# Side-chain replacements in a minibinder against GreA

The surface that the binder covered on GreA, a transcription elongation factor from Betaproteobacteria, was a patchwork of strands, loops and short stretches of helix. The starting minibinder, 94 residues long, met it mainly with its first and fourth helices.

Target sequence (possibly a single domain of GreA): MEGKLSAAQIIDPTQLDAGGKVVFGATVDLEDENSGDAVTYQIVGEDEADLKQGLINVSSPIARALIGKEEGDTAEVQAPGGVRRYEVVAVRYI

Starting binder sequence: SPERSRAATAIMLRIGQDYIDEVLADPARVRAEGPVAVARDALRRIYDEMKRRAPNASNADITLDIVAYELASRLGLPPAVADRIVREILRERQ

Folding the sequences together gives this model.
Amino acid sequence: MEGKLSAAQIIDPTQLDAGGKVVFGATVDLEDENSGDAVTYQIVGEDEADLKQGLINVSSPIARALIGKEEGDTAEVQAPGGVRRYEVVAVRYI
Amino acid sequence: SPERSRAATAIMLRIGQDYIDEVLADPARVRAEGPVAVARDALRRIYDEMKRRAPNASNADITLDIVAYELASRLGLPPAVADRIVREILRERQ
């Protein structure tokens, strides 16, 4: 089965390819390109954050840098300690 | 290892959330000391605990940033205040 189903996107053609892209609700597996560290976040709305569950606020700089990225993309984050580069390893929709 | 990196991130996010919950459980302190002062104190304690519990994590600055943006949101502070406090803390610990 193709991993990008368009049934939910028939109403709005500009959303046909939401599968594989980081949008609200996506769970994203990342790898830091310098350290090799692996991290996983789920991006949620401002009222839904729960850091104990890895649900991070979309307003944070790392979340903003991830929105719209696809698997294989690099996200550059202007972190307080300097620029961090993450590879988007996987995008999942729970 | 990827599993160790993810576990370290989860620990740091949990530390952040626990301190946020403690701050929000004491609104009288926030009124008495002011939200910026309370946020600064909490974020310093959070970062120090992150470094103690996950000393080899390369992403403590990013994780502190995530926590700071959430705490600022909960306290009604501008995102720029979160950014300034995090940068101050990182500078102090260099």

All structures here were predicted, and every binding outcome was computed from them rather than measured. Each mutant was built from, and compared with, the best design at that point, called the parent.

## Q17H and D61E

The first mutant combined Q17H and D61E. In helix 1, Gln17 had hydrogen-bonded to the backbone of target Leu51 and rested against that residue and Lys52. In helix 4, Asp61 had formed a salt bridge with target Arg84 and a hydrogen bond to the Gly81 backbone.

Set against the parent, the mutant was predicted to bind far more weakly and was dropped. It could not be placed reliably on the target, so neither the new contacts nor each replacement's share of the loss could be read.

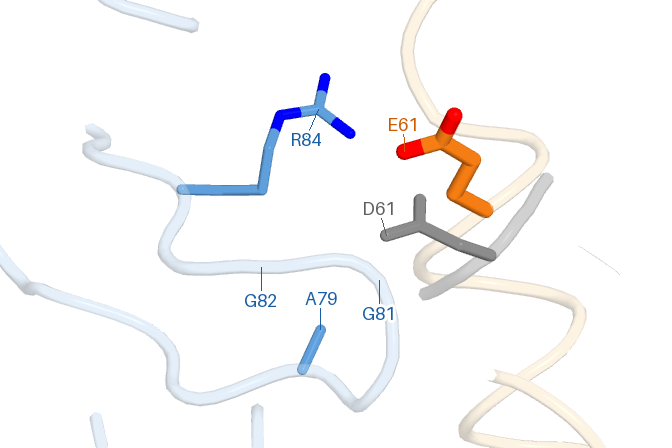
D61E is shown near target Gly81 and Arg84, with the old side chain in gray, the new one in orange and target residues in blue. Throughout, dashed lines are the polar contacts of just the one model drawn; the text follows the consensus of the predictions, so the two can differ.

## I66Y

I66Y enlarged a helix 4 residue that had nestled against target Tyr41, Ile56 and Ile62.

Predicted affinity fell steeply, and the parent stayed. The tyrosine touched target Leu51, Ile56 and Ser60 and hydrogen-bonded to the Asn57 backbone, but left Tyr41 and Ile62. Binder Asp61 also lost its bond to target Gly81. The ring was probably too bulky for the hydrophobic site that isoleucine had filled.

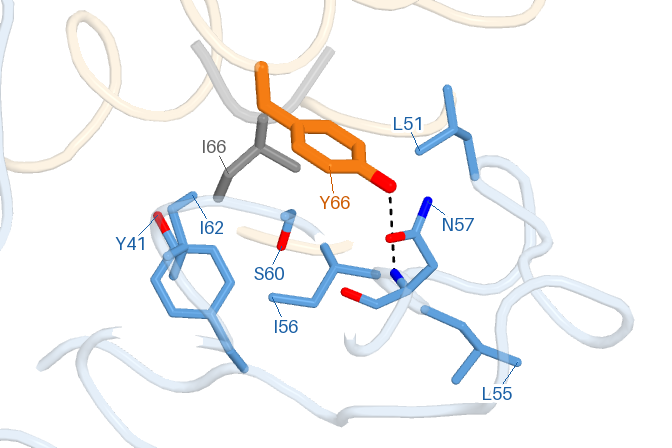
I66Y is shown among target Tyr41, Leu51, Ile56, Asn57, Ser60 and Ile62.

## E70Q

E70Q removed the charge from a helix 4 side chain that had hydrogen-bonded to target Asn57.

In the model, this mutant looked like a better binder, and it became the parent. Gln70 kept the Asn57 bond, added one to the backbone of target Glu46 and touched Ala49. Binder Ser73 also gained a hydrogen bond to Glu46. Removing a negative charge near that acidic residue may have let the helix settle closer.

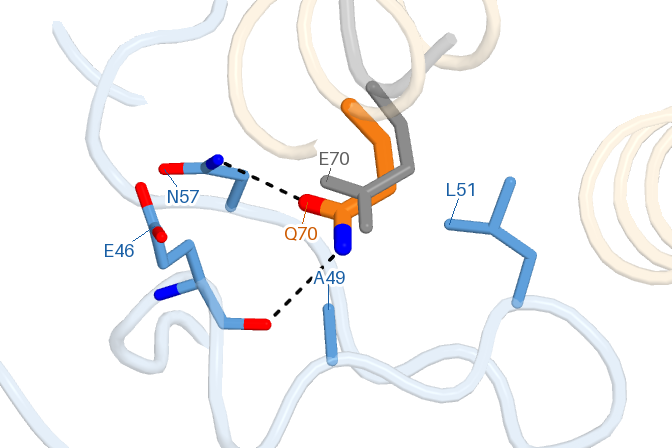
E70Q is shown with target Glu46, Ala49, Leu51 and Asn57.

## N59K and L90F

The next mutant paired N59K with L90F. Asn59, in a binder loop, had only grazed target Val39, Tyr41, Arg84 and Tyr86, while Leu90 in helix 5 had leaned on target Pro80.

Compared with the parent, it was expected to bind more weakly and was set aside. Lys59 touched target Asp37, and Phe90 stayed on Pro80, but binder Ser5 lost its hydrogen bond to Asp37. The lysine may have disturbed that corner, although the phenylalanine could equally have been responsible.

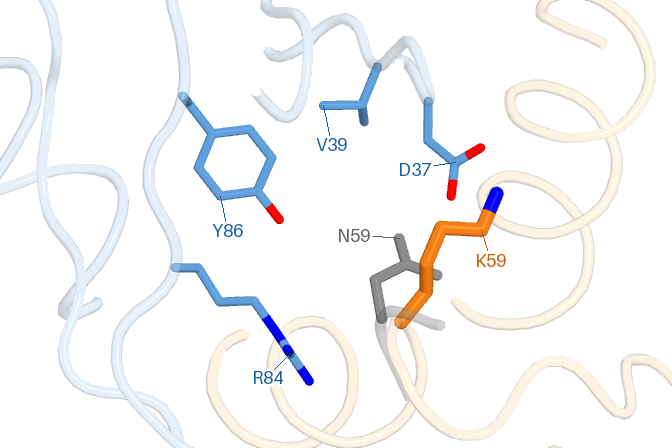
N59K is shown near target Asp37, Val39, Arg84 and Tyr86.

## S58T

S58T added a methyl group to a loop residue that had hydrogen-bonded to target Asp37 and shared a backbone hydrogen bond with Arg84.

Predicted affinity stayed about the same, so serine remained. Threonine made the same bonds, and its methyl group apparently found nothing useful to touch.

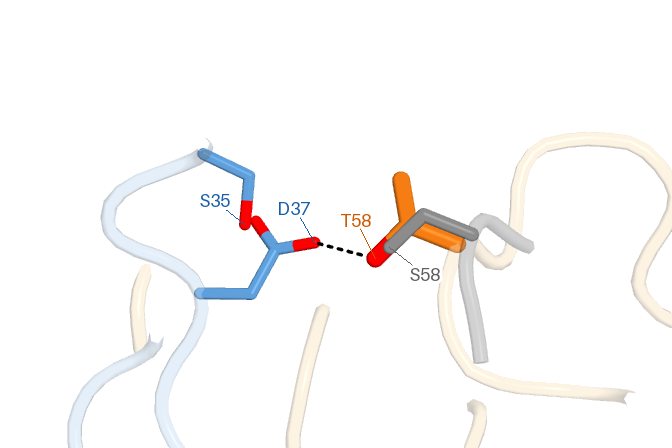
S58T is shown beside target Ser35 and Asp37.

## K51R

K51R exchanged one positive side chain for another in helix 3, where the binder's Lys51 had made no lasting contact with GreA.

The mutant looked neither better nor worse in the prediction and was not kept. Arginine did not engage the target either, which probably explained the tie.

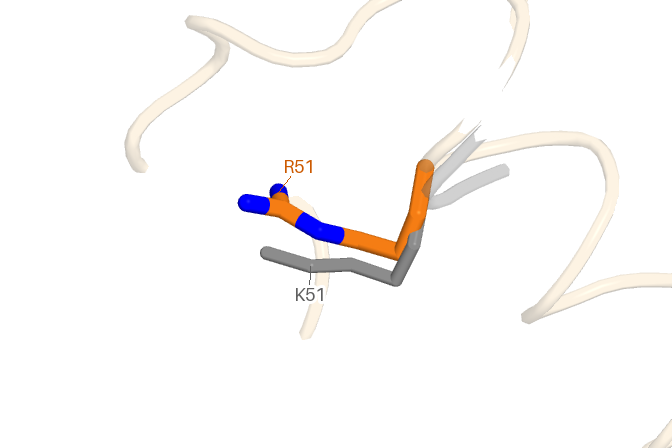
K51R is shown with no target residue close enough to be drawn.

## D61E

D61E was now made alone. In this parent, Asp61 had touched target Pro80 as well as bonding to Gly81 and Arg84.

The mutant was predicted to bind more weakly than the parent, which was retained. Glutamate preserved the Arg84 salt bridge but lost the Gly81 and Pro80 contacts. With the charge unchanged, length was the likely problem: an extra methylene would carry the carboxylate past the loop backbone.

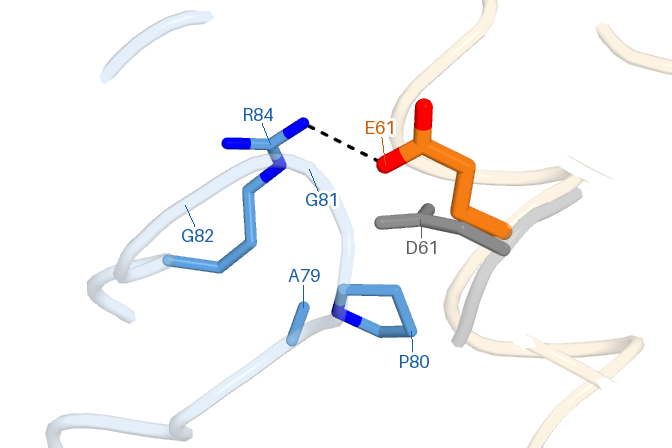
D61E is shown with target Pro80, Gly81 and Arg84.

## R6Y and I66Y

This mutant combined R6Y and I66Y. Arg6 in helix 1 had lain against target Ala38 and hydrogen-bonded to Thr40, while Ile66 had occupied its site on target Tyr41, Ile56 and Ile62.

Computed affinity dropped sharply, and the pair was discarded. No dependable binding arrangement emerged. Since I66Y had caused a large loss by itself, the result said little about R6Y.

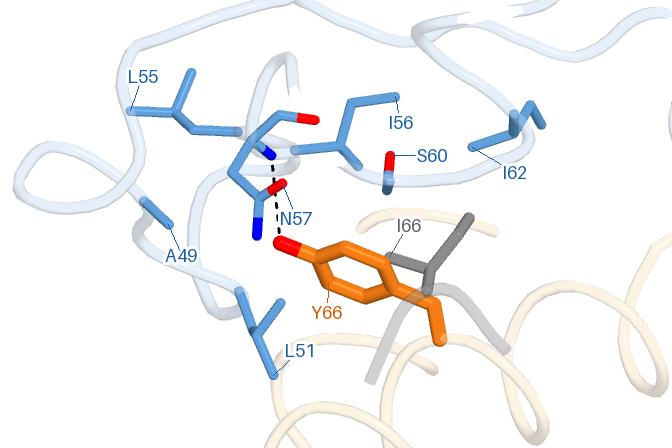
I66Y is shown near target Leu51, Ile56, Asn57, Ser60 and Ile62.

## R4E and D65Q

R4E and D65Q came together. Arg4 in helix 1 had no consistent partner on the target, whereas Asp65 in helix 4 had sat against target Pro61 and Pro80.

The modelled mutant looked like a better binder, and both replacements were carried forward. Glu4 remained out of contact, and Gln65 touched the same prolines, so the contacts did not explain the gain. A neutral amide may suit those nonpolar rings better than a carboxylate, but neither replacement was tested alone.

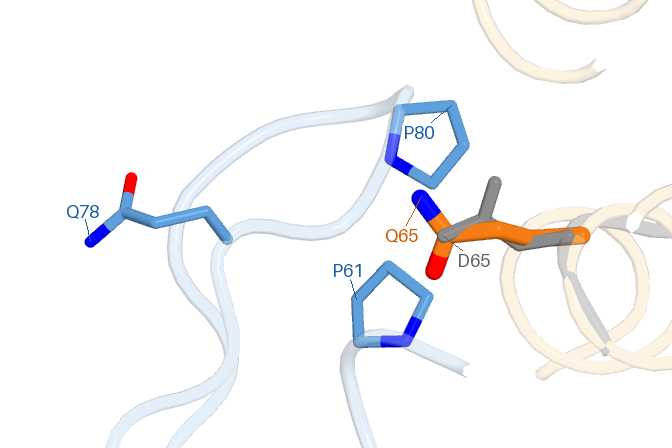
D65Q is shown with target Pro61, Gln78 and Pro80.

## Q70L

Q70L put a hydrophobic side chain where Gln70 had touched target Ala49 and hydrogen-bonded to Glu46 and Asn57.

Mutant and parent were predicted to bind about equally, and glutamine stayed. Leucine gave up the hydrogen bonds but lay against target Ala49 and Leu51, while binder Arg74 bonded to the Glu46 backbone. The tie suggested that the earlier gain here owed more to losing the negative charge than to glutamine's particular bonds.

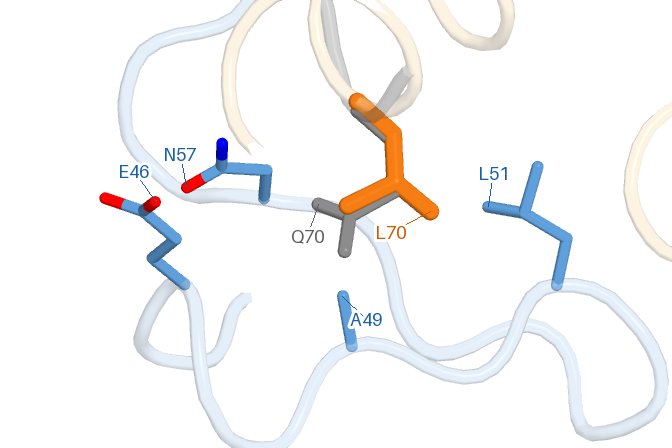
Q70L is shown with target Glu46, Ala49, Leu51 and Asn57.

## L13F

L13F introduced an aromatic ring in helix 1, where Leu13 had rested on target Leu51.

Predicted affinity went down, and the replacement was rejected. Phenylalanine reached more of the target, touching Tyr41, Leu51, Gly54 and Ile56. However, binder Gln17 no longer packed against Leu51, and Gln70 lost its bonds to target Glu46 and Asn57. The ring seemed to win its contacts by displacing its neighbours.

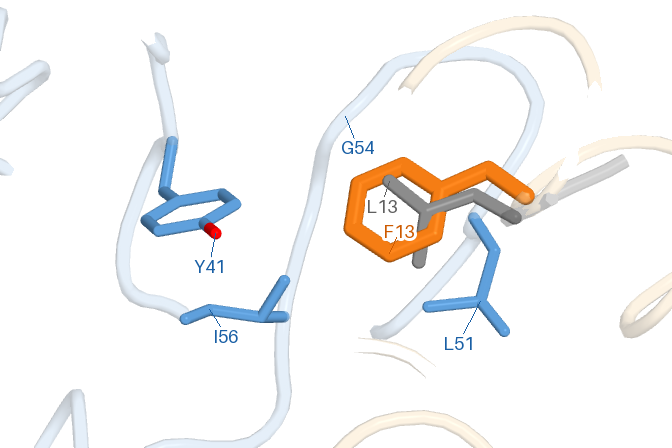
L13F is shown among target Tyr41, Leu51, Gly54 and Ile56.

## N59Q

N59Q lengthened the loop residue that had only brushed target Val39, Tyr41, Arg84 and Tyr86.

The mutant looked no better or worse in the model, so asparagine was retained. Gln59 hydrogen-bonded to target Asp32 and Tyr86 and touched Val39, but binder Asp61 lost its Gly81 bond and binder Ile62 left target Tyr86. Gains and losses may have cancelled.

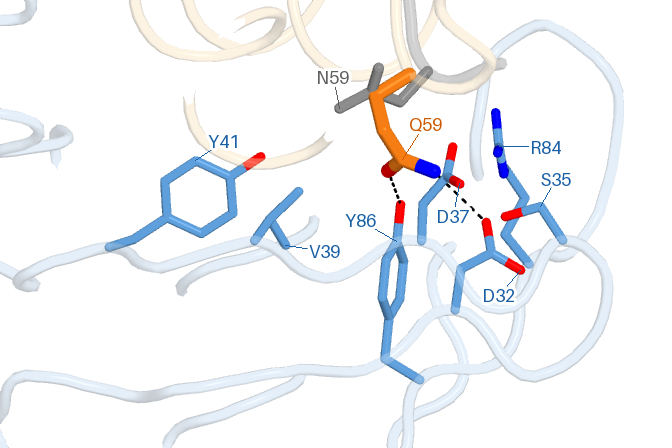
N59Q is shown near target Asp32, Val39 and Tyr86.

## D21W and N59R

D21W and N59R placed large side chains at lightly engaged positions. Asp21 in helix 1 had scarcely reached target Lys52, and Asn59 had skimmed the strands around target Val39 and Tyr86.

Against the parent, predicted binding was much weaker, and neither replacement was kept. The mutant had no trustworthy placement on GreA. Tryptophan removed a negative charge near Lys52, and arginine brought a positive one near target Arg84, so either could have done harm.

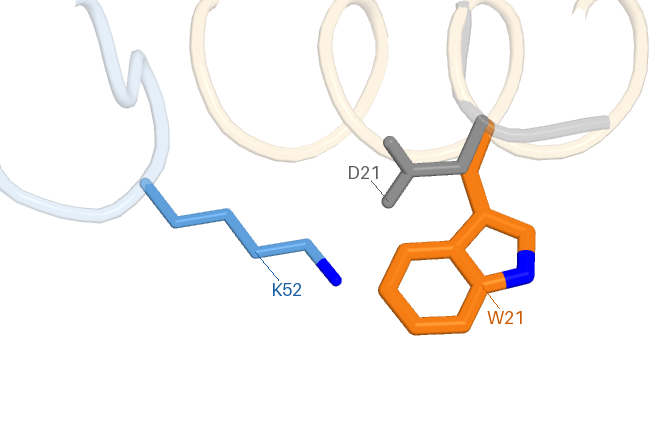
D21W is shown near target Lys52, with the mutant laid onto the parent's pose.

## S58H and V67M

S58H was paired with V67M. Ser58 had bonded to target Asp37 and Arg84, and Val67 in helix 4 had touched target Leu51.

Computed affinity was essentially unchanged, leaving the parent in place. His58 kept a hydrogen bond to Asp37 and touched target Ser35, while Met67 stayed on Leu51. Binder Gln70 traded its hydrogen bonds for contact with Leu51. Both positions appeared to have some spare room, though opposing effects could not be excluded.

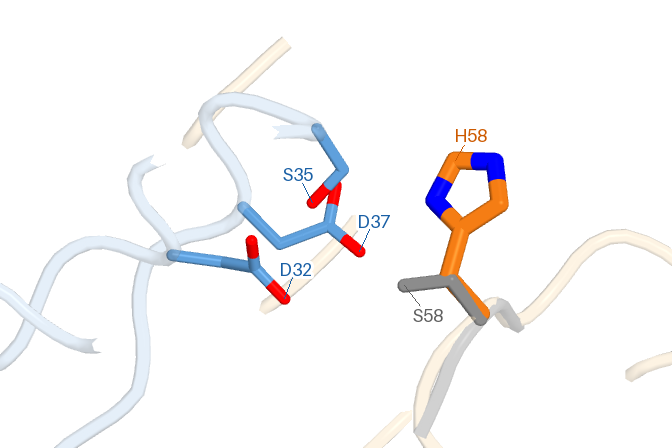
S58H is shown near target Asp32, Ser35 and Asp37.

## T63E

T63E placed a longer, acidic side chain in helix 4, where Thr63 had made no regular contact with the target.

This mutant looked like a better binder in the prediction and became the parent. Glu63 lay against target Tyr41 and hydrogen-bonded to it, and binder Leu13 gained contact with the same tyrosine. Glutamate probably had the reach that threonine lacked, with a carboxylate well suited to a phenolic hydroxyl.

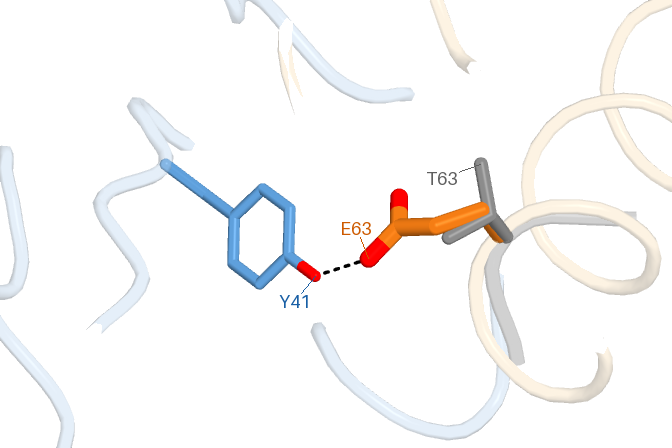
T63E is shown beside target Tyr41.

## E63R and Q65A

This mutant carried E63R and Q65A. Glu63 had engaged target Tyr41, while Gln65 had touched target Pro61 and Pro80 and hydrogen-bonded to the Gln78 backbone.

It was predicted to bind far more weakly than the parent and was dropped. No credible complex was obtained. Reversing one charge and shortening the other side chain plausibly undid both sets of contacts, but their effects could not be separated.

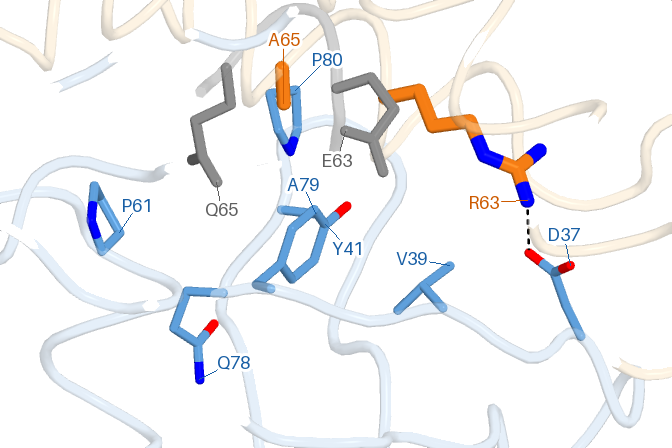
Q65A and E63R are shown with target Tyr41, Pro61, Gln78 and Pro80.

## The final design

The best design carried R4E, T63E, D65Q and E70Q. It was predicted to bind far better than the starting design, with a confidently modelled interface.

Final binder sequence: SPEESRAATAIMLRIGQDYIDEVLADPARVRAEGPVAVARDALRRIYDEMKRRAPNASNADIELQIVAYQLASRLGLPPAVADRIVREILRERQ

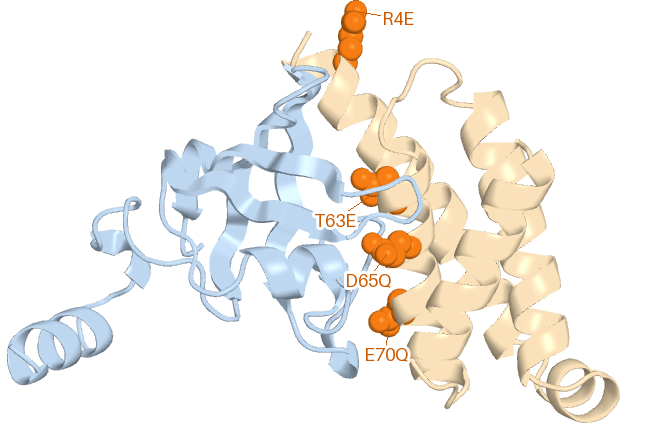
The whole final complex is shown with the target in pale blue, the binder in pale orange and the side chains that differ from the start as orange spheres.

## What the predictions favored on GreA

Helix 4 carried much of the interface. The predictions favored a compact hydrophobic residue at binder position 66, against target Tyr41, Ile56 and Ile62, and a short aspartate at 61, reaching both target Arg84 and Gly81. They preferred glutamate at 63 for target Tyr41 and an uncharged side chain at 70, near target Glu46. Glutamine at 65 lay against the target's prolines, although its benefit was never separated from R4E.

In helix 1, leucine at 13 suited target Leu51. Binder Ser5, Arg6, Gln17 and Asp18 supplied polar contacts to target Asp37, Thr40, Leu51 and Lys52, but none was varied alone. Position 58 tolerated several hydrogen-bonding side chains, and 59 accepted either amide.

The predictions argued against tyrosine at 66, phenylalanine at 13 and a longer acid at 61. Positive residues at 59 or 63 also fared poorly, though only in double mutants. Overall, they favored side chains that met a nearby partner without displacing established contacts.